Side-chain replacements in a minibinder against a DUF4062 domain-containing protein

The target is a DUF4062 domain-containing protein from Chloroflexota.

Target sequence: MARKICLFVSSSRELEEEREIVGQVVAGLPVSRGWEIRHTVHGGESLESITKAVERADLYLIILGQDASAPIGLEWELARRLGKPTLAYRKDVGYSPSAQYFLRVSKFEWKVFKDAQDLRKSLVKDIAKELLDLKNRYGLFPEDVEKLFQLLEEPEETEGPSLKGYGAGESGIILGR

Starting binder sequence: SKEEEEEEREIIKELTRLVLKVAYRLLENGNEELATRLAKYTLRQLGKKIPGIDVEKFDIKKISEEELIEKVLSN

Predicted structure:
Amino acid sequence: MARKICLFVSSSRELEEEREIVGQVVAGLPVSRGWEIRHTVHGGESLESITKAVERADLYLIILGQDASAPIGLEWELARRLGKPTLAYRKDVGYSPSAQYFLRVSKFEWKVFKDAQDLRKSLVKDIAKELLDLKNRYGLFPEDVEKLFQLLEEPEETEGPSLKGYGAGESGIILGR
Amino acid sequence: SKEEEEEEREIIKELTRLVLKVAYRLLENGNEELATRLAKYTLRQLGKKIPGIDVEKFDIKKISEEELIEKVLSN
């Protein structure tokens, strides 16, 4: 019944901390479903492998840093062609010419983040909102809906980030505490 | 395509029904404020005018689950 939610994450090579944050956020979300996360493989991967991974994705996430190296552009274009739900973030840094060009031609609304903590706060709320989108195909349980909505209604800076309460057996949602 | 559009409409209907049922469960459990906010959130996502419903003045206590679901899914 509850198959895993498949997340494909395109990210710039240097964004290791941000990739870890993605994993922490989704693991702490108050949903009964598990997650399958696939990241960009820097250093080469077959077109077939990339295509299948993006095709499987329920949600496409892109986190752009200083550079937009291959195969990020391919992953992006596949996600666009397939109509994948997309969350797009760009780090507030000096961009290489390739990243500047990518941002310009993407014609997309990018959310800026300054550091990993800033990204974490945005991801919690943005992914919860995406899971509650009426057009998604995630197959949520009623309890997931309640907990995710409670999360969206919480004040953004009540406490420092705490993943301990996320997805706990309690009826309340404790994401970002 | 027409098949993709029809599938999308059915997904929206199924999820709308689910979310509204959660809202009425919250109301039944005494959490009226959260129930109303969830129902309003759902109505805003649908993005269409529904006869007899003013989203900004919506009060979940003044309409039954069956009536709300019928109004939302029949339009």
């Amino acid at each position: 019944m509850a198959r895993k939610i498949c997340l494909f994450v395109s990210s710039s090579r240097e964004l290791e901390e941000e990739r870890e944050i993605v994993g922490q956020v989704v693991a702490g979300l108050p949903v009964s479903r598990g997650w399958e996360i696939r990241h960009t493989v820097h250093g080469g991967e077959s077109l077939e492998s990339i295509t299948k991974a993006v095709e499987r994705a329920d949600l496409y996430l892109i986190i752009l840093g200083q550079d937009a190296s291959a195969p990020i552009g391919l992953e992006w274009e596949l996600a666009r062609r397939l109509g994948k739900p997309t969350l797009a973030y760009r780090k507030d840094v000096g961009y290489s010419p390739s990243a500047q060009y990518f941002l310009r031609v993407s014609k997309f609304e990018w959310k800026v983040f300054k550091d990993a903590q800033d990204l974490r706060k945005s991801l919690v709320k943005d992914i919860a909102k995406e899971l509650l989108d009426l057009k998604n195909r995630y197959g949520l349980f009623p309890e997931d809906v309640e907990k995710l909505f409670q999360l969206l209604e919480e004040p953004e800076e009540t406490e420092g980030p705490s993943l301990k309460g996320y997805g706990a057996g309690e009826s309340g949602i404790i994401l970002g505490r | 395509s027409k098949e993709e559009e029809e599938e999308e409409r059915e997904i929206i209907k199924e999820l709308t029904r689910l979310v509204l049922k959660v809202a009425y469960r919250l109301l039944e459990n005494g959490n009226e404020e959260l129930a109303t906010r969830l129902a309003k959130y759902t109505l805003r996502q649908l993005g269409k005018k529904i006869p007899g419903i003013d989203v900004e003045k919506f009060d979940i206590k003044k309409i039954s689950e069956e009536e709300l679901i019928e109004k939302v899914l029949s339009n």

All structures here are computed models, so every effect on binding is a prediction rather than a measurement.

The first step, I12W+V22Q+Y41F, is expected to reduce affinity greatly. In the starting binder, Ile12 and Val22 of the first helix rest against the target's Leu134 and Lys135 and its Pro142, Val145 and Glu146, respectively. Binder Tyr41, on the second helix, meets target Phe149 and Leu152. The variant has no reliable docked arrangement, and the added bulk, added polarity and missing hydroxyl cannot be judged separately.

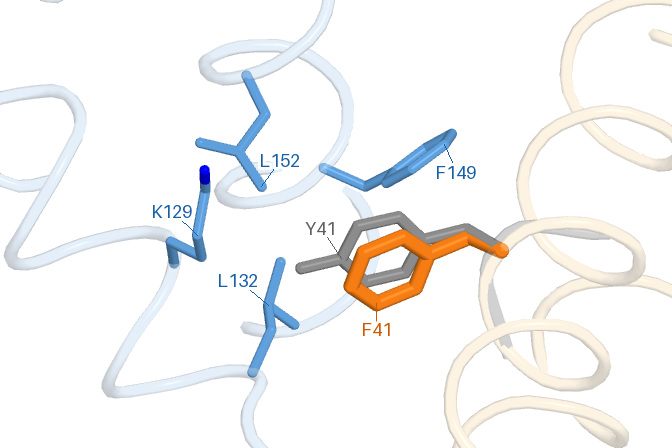
Y41F, overlaid on the earlier pose near target Leu132, Phe149 and Leu152, with the old side chain gray, the new one orange and target residues blue. Throughout, dashed lines are the polar contacts of just the one model drawn; the text goes by what most predictions agree on, which may be fewer bonds.

On its own, Y41D is expected to reduce affinity sharply. A short, charged side chain takes the place of the binder ring that covered target Phe149 and Leu152, and the model finds no convincing fit. Aspartate is probably too small and too costly to strip of water for this hydrophobic surface. The starting binder remains the best design so far.

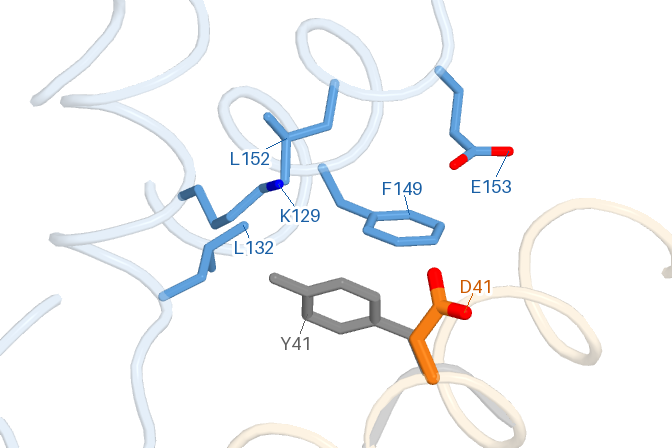
Y41D, overlaid on the earlier pose near target Leu132, Phe149 and Leu152.

With Q45N, a large reduction in affinity is expected. Gln45, on the binder's second helix, hydrogen-bonds to the backbone of target Leu132 and Leu134 and lies against Leu134. Asparagine keeps the amide but is one methylene shorter, and the complex becomes uncertain. Hydrogen bonds demand precise distances, so reach may be the problem. Gln45 stays.

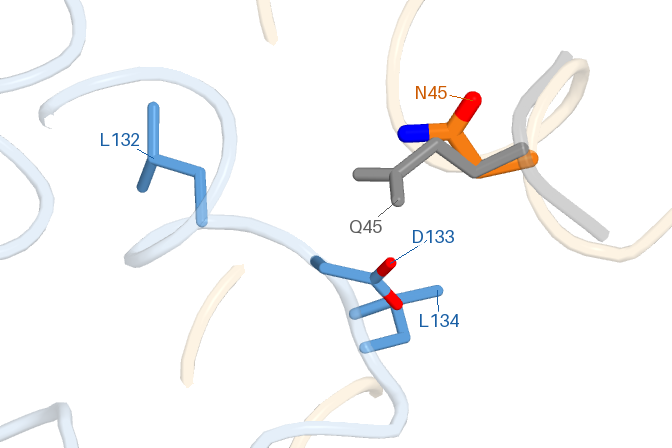
Q45N beside target Leu132, Asp133 and Leu134.

The replacement V19Q is expected to enhance affinity greatly. Val19, on the binder's first helix, touched target Val145, whereas glutamine extends to Leu134. Binder Tyr41 also picks up target Leu132, although binder Gln45 loses its hydrogen bond to the Leu134 backbone. A longer, flexible side chain may fit better beside this target loop. V19Q is carried forward in the best design so far.

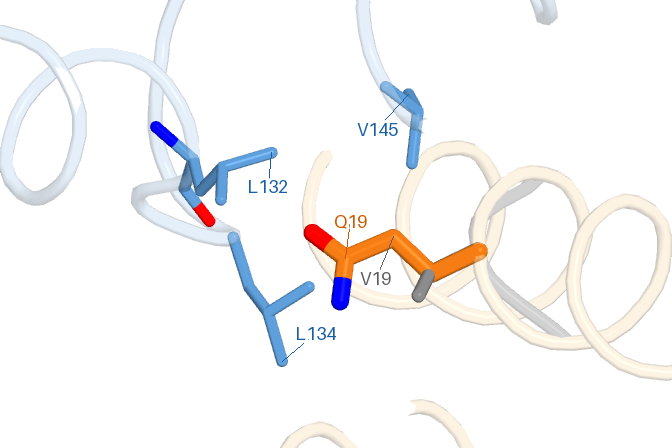
V19Q among target Leu132, Leu134 and Val145.

At the same position, Q19M is expected to leave affinity about the same. Methionine contacts target Leu132 and Val145 instead of Leu134. Binder Gln45 regains its bond to Leu134, while binder Glu8 and Tyr41 let go of target Lys135 and Leu132, respectively. Since methionine does as well without an amide, length and flexibility may be what both offer over valine. Gln19 is kept.

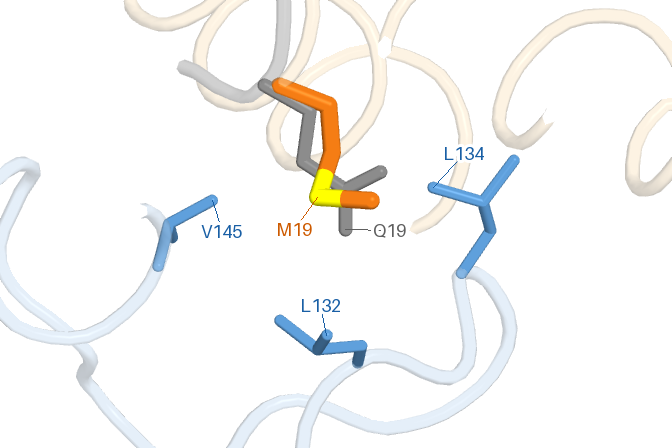
Q19M among target Leu132, Leu134 and Val145.

Affinity is expected to fall steeply with Y41M. Methionine touches target Leu132 and Phe149, just as the binder's tyrosine did, so the partners alone do not explain the result. Elsewhere, binder Arg25 gains a salt bridge to target Glu146, but binder Glu8 and Ile12 leave target Lys135, and binder Leu34 leaves target Gln150. Tyrosine's broad, rigid shape may seat the helices in a way that a flexible chain cannot, and it is retained.

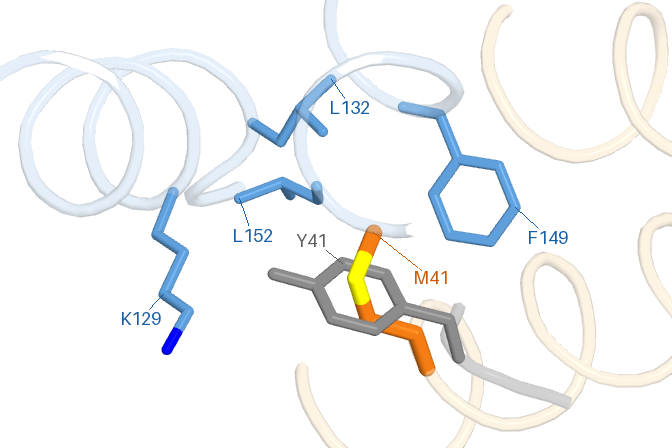
Y41M near target Leu132, Phe149 and Leu152.

The combination L15N+L34F+K49F is expected to enhance affinity. On the binder's first helix, Asn15 keeps leucine's contact with target Leu134 and adds hydrogen bonds to the backbone of Leu134 and Asn136. An amide suits a loop, whose backbone groups are often free to pair. On the second helix, Phe34 meets the same target residues as leucine did, Phe149, Gln150 and Glu153, while binder loop position 49 has no lasting contact before or after.

Nearby, binder Gln19 now hydrogen-bonds to the target's Leu132 backbone, and binder Ile11 and Thr42 reach target Asn136 and Leu134, respectively, though binder Glu8 leaves target Lys135. The new hydrogen bonds are a plausible source of the gain, but no replacement is isolated here. All three join V19Q in the best design so far.

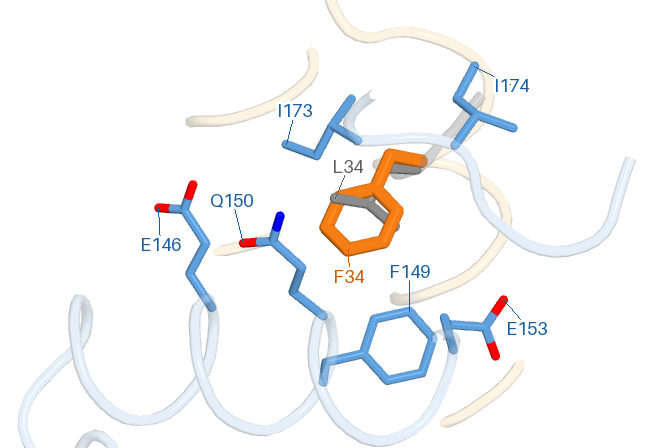
L34F near target Phe149, Gln150 and Glu153, with the old binder overlaid on the new pose.

Little change in affinity is expected from F34I. The binder's isoleucine still lies against target Phe149 and Gln150, giving up only Glu153. An aromatic ring therefore seems optional here when another sizeable hydrophobic group takes its place. Phe34 is retained.

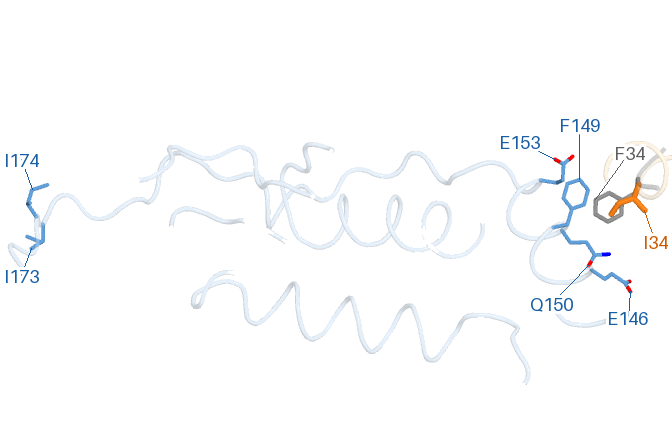
F34I near target Phe149, Gln150 and Glu153.

Together, T16V+R37M+T42V are expected to leave affinity largely unchanged. Binder Met37 touches target Phe149 and Glu153 but cannot form arginine's salt bridge with the latter. Binder Val16 sits closer to target Leu134 than threonine did, Val42 now only grazes it, and Gln19 shifts from Leu134 to target Val145. The salt bridge looks dispensable, although gains and losses could be cancelling. None of these is adopted.

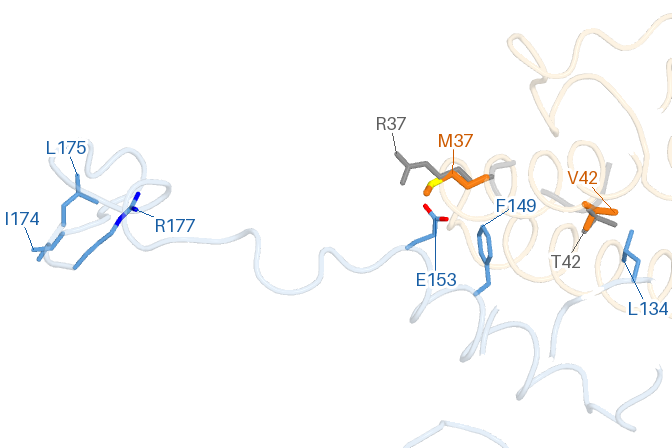
R37M and T42V with target Leu134, Phe149 and Glu153.

For I11N+E33Q+L38I, expected affinity also holds steady. Binder Ile11 spanned target Lys135, Asn136 and Arg137; asparagine touches only Lys135 but hydrogen-bonds to its backbone. Binder position 33 stays clear of the target, and Ile38 meets target Phe149 as leucine did. Among other shifts, a backbone hydrogen bond forms between binder Ile12 and target Leu134, while binder Tyr41 loses target Leu132. Polar bonding may be making up for lost packing. The set is not kept.

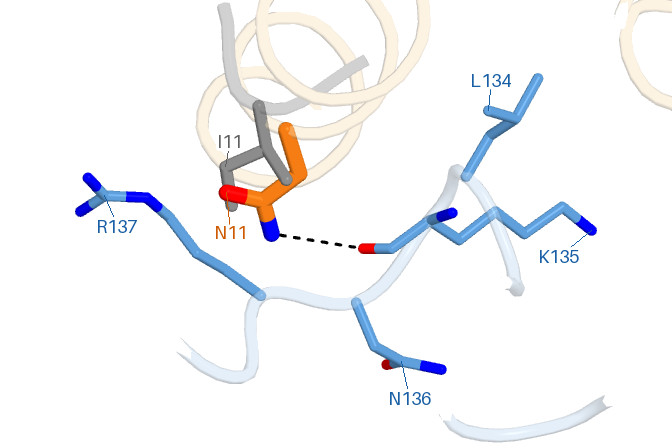
I11N beside target Leu134, Lys135, Asn136 and Arg137.

N31H is expected to make no real difference to affinity. Position 31 lies in the loop joining the binder's helices, and neither asparagine nor histidine holds a persistent contact with the target, which probably explains the indifference. Asn31 stays.

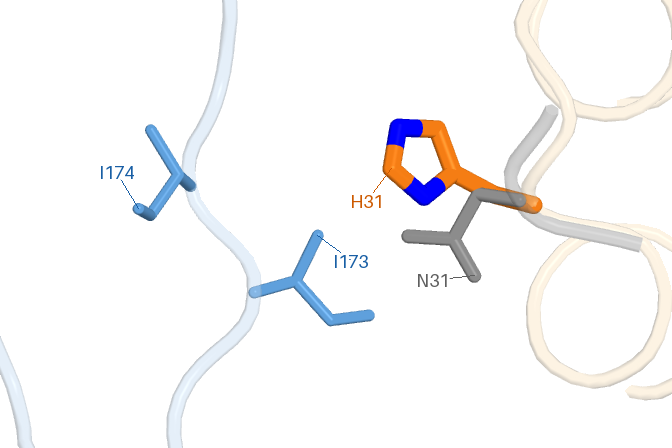
N31H with target Ile173 and Ile174.

The step E14V+L26R+F34Y is expected to be roughly neutral for affinity. The binder's Arg26 adds a salt bridge to target Glu146, which leucine only touched. Binder Tyr34 hydrogen-bonds to the Glu146 backbone and keeps target Phe149 and Gln150, though not Glu153. Meanwhile, binder Val14 gives up glutamate's salt bridge with target Arg137. Gains at one end of the interface may offset losses at the other, and the best design so far is unchanged.

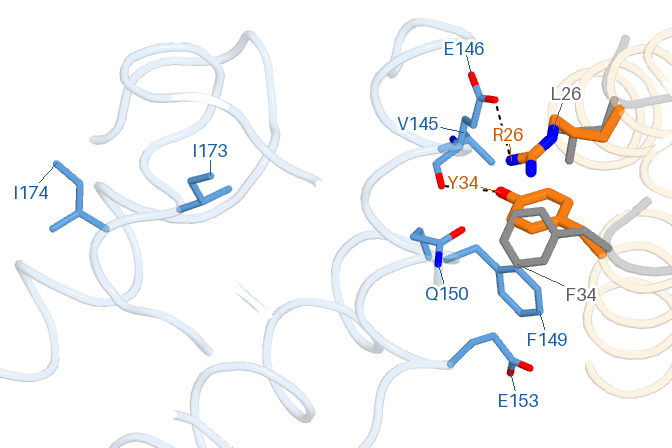
F34Y and L26R near target Glu146, Phe149 and Gln150.

A large drop in affinity is expected for E7A+L18E+L38I, and no dependable complex emerges. Binder Glu7 only brushed target Arg137, and L38I was tolerated in an earlier combination. Suspicion falls on L18E, which puts a charge where the binder's first helix rested against nonpolar target Leu140, Pro142 and Val145. That remains an inference, since it is not tested alone. The set is dropped.

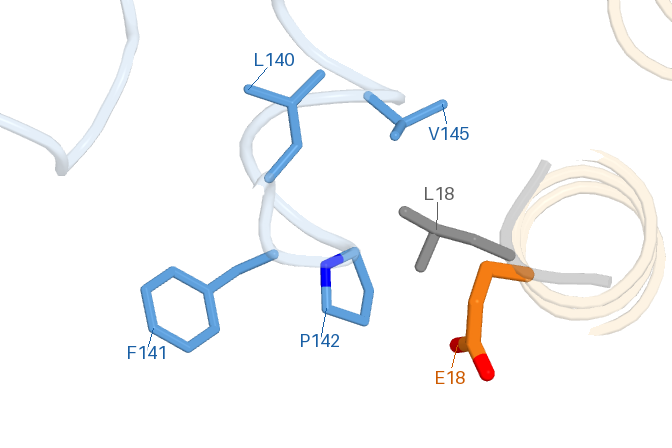
L18E, overlaid on the earlier pose near target Leu140, Pro142 and Val145.

With L38V, affinity is expected to stay much as it is. The binder's smaller valine still reaches target Phe149, and binder Gln19 now touches that ring too, while Arg37 leaves it. Binder Leu18 and Tyr41 lose target Leu140 and Leu132, respectively. Position 38 appears to accept aliphatic side chains of somewhat different sizes, and Leu38 remains.

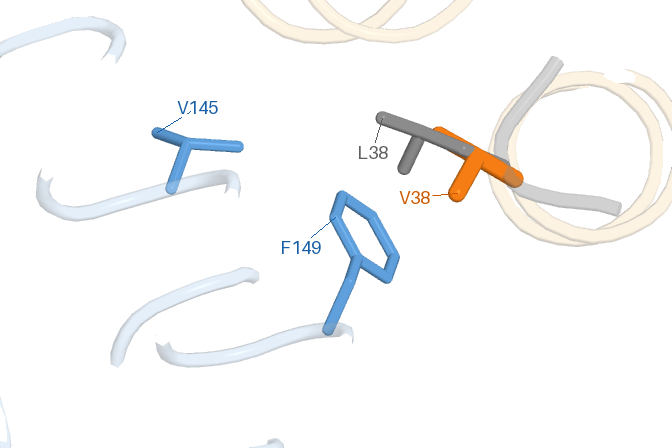
L38V near target Val145 and Phe149.

T16R+E33N+Q45D is expected to reduce affinity severely. Binder Thr16 had only a glancing contact with target Leu134, and Glu33 had no stable partner, but Gln45 bonded to the target's Leu132 and Leu134 backbone. The variant cannot be placed with confidence. Aspartate is short, like the asparagine tried earlier, and cannot donate a hydrogen bond when charged. It is a likely cause, although the bulky Arg16 could contribute. None is carried forward.

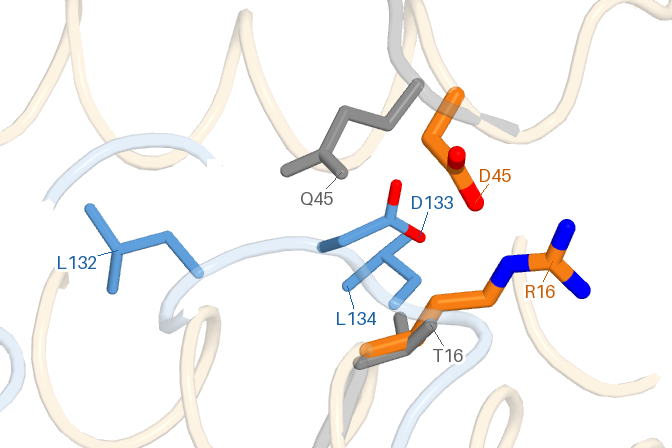
Q45D and T16R, overlaid on the earlier pose near target Leu132, Asp133 and Leu134.

The single replacement N15W is expected to reduce affinity greatly. Binder Trp15 spreads across target Leu134, Leu140 and Val145 and hydrogen-bonds to the backbone of Leu132 and Asp133, in place of asparagine's bonds to Leu134 and Asn136. Its binder neighbours Ile11, Leu18 and Gln19 lose target Asn136, Leu140 and Leu134, respectively. The large ring seems to win its contacts by crowding theirs out, so Asn15 stays.

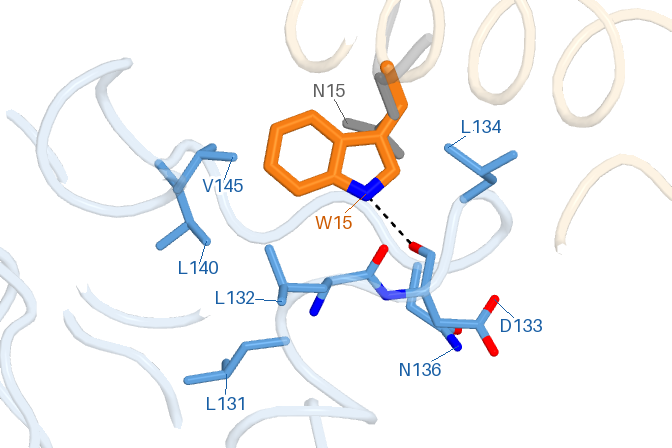
N15W among target Leu132, Asp133, Leu134, Asn136, Leu140 and Val145.

For N15Y+Q19H+F34K, a reduction in affinity is expected. Binder Tyr15 touches target Leu134, Asn136 and Arg137 and bonds to the Gly139 backbone, but lacks asparagine's hydrogen bonds. Binder His19 meets target Leu132, Leu134 and Val145 without glutamine's backbone bond, and Lys34 retains only target Phe149. The salt bridge between binder Glu14 and target Arg137 also disappears. Bulk at position 15 may again be unhelpful, but any of the replacements could be responsible, and none is kept.

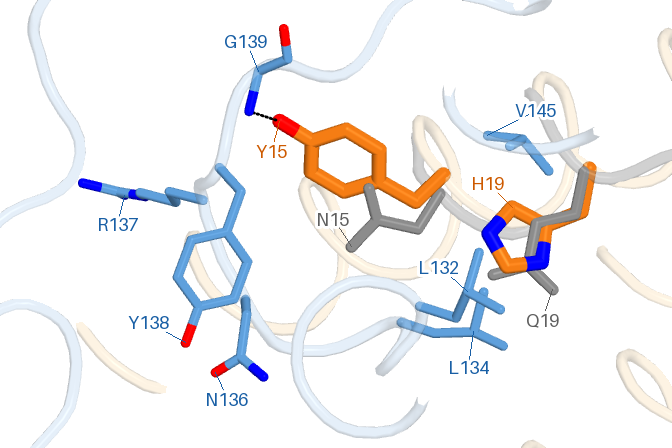
N15Y and Q19H near target Leu132, Leu134, Asn136, Arg137 and Gly139.

The best design overall carries L15N+V19Q+L34F+K49F. Its interface is modelled with confidence, and it is expected to enhance affinity greatly over the starting binder.

Final binder sequence: SKEEEEEEREIIKENTRLQLKVAYRLLENGNEEFATRLAKYTLRQLGKFIPGIDVEKFDIKKISEEELIEKVLSN

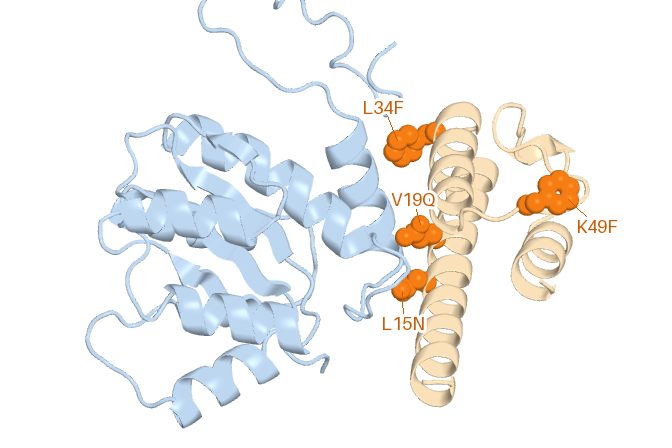
The final complex, with the target pale blue, the binder pale orange and the side chains that differ from the start as orange spheres.

The predictions favor a binder that combines backbone hydrogen bonds with hydrophobic packing. Along the target loop from Leu132 to Arg137, they favor a compact amide at binder position 15, glutamine's full reach at 45, and a long, flexible side chain at 19, either glutamine or methionine. Binder Ile11, Ile12, Thr42 and Leu46 supply the surrounding packing. Against the target surface formed by Pro142, Val145, Phe149 and Leu152, the models favor tyrosine at binder position 41 and an aliphatic residue at 38, with hydrophobic or aromatic options at 34. Nonpolar Leu18 and Val22 also look worth keeping, though each was changed only in combination.

The predictions argue against shortening binder residue 45, putting large rings at 15, replacing Tyr41 with aspartate or methionine and, less certainly, placing a charge at 18. Swapping salt bridges around the edge of the interface brings no clear predicted gain.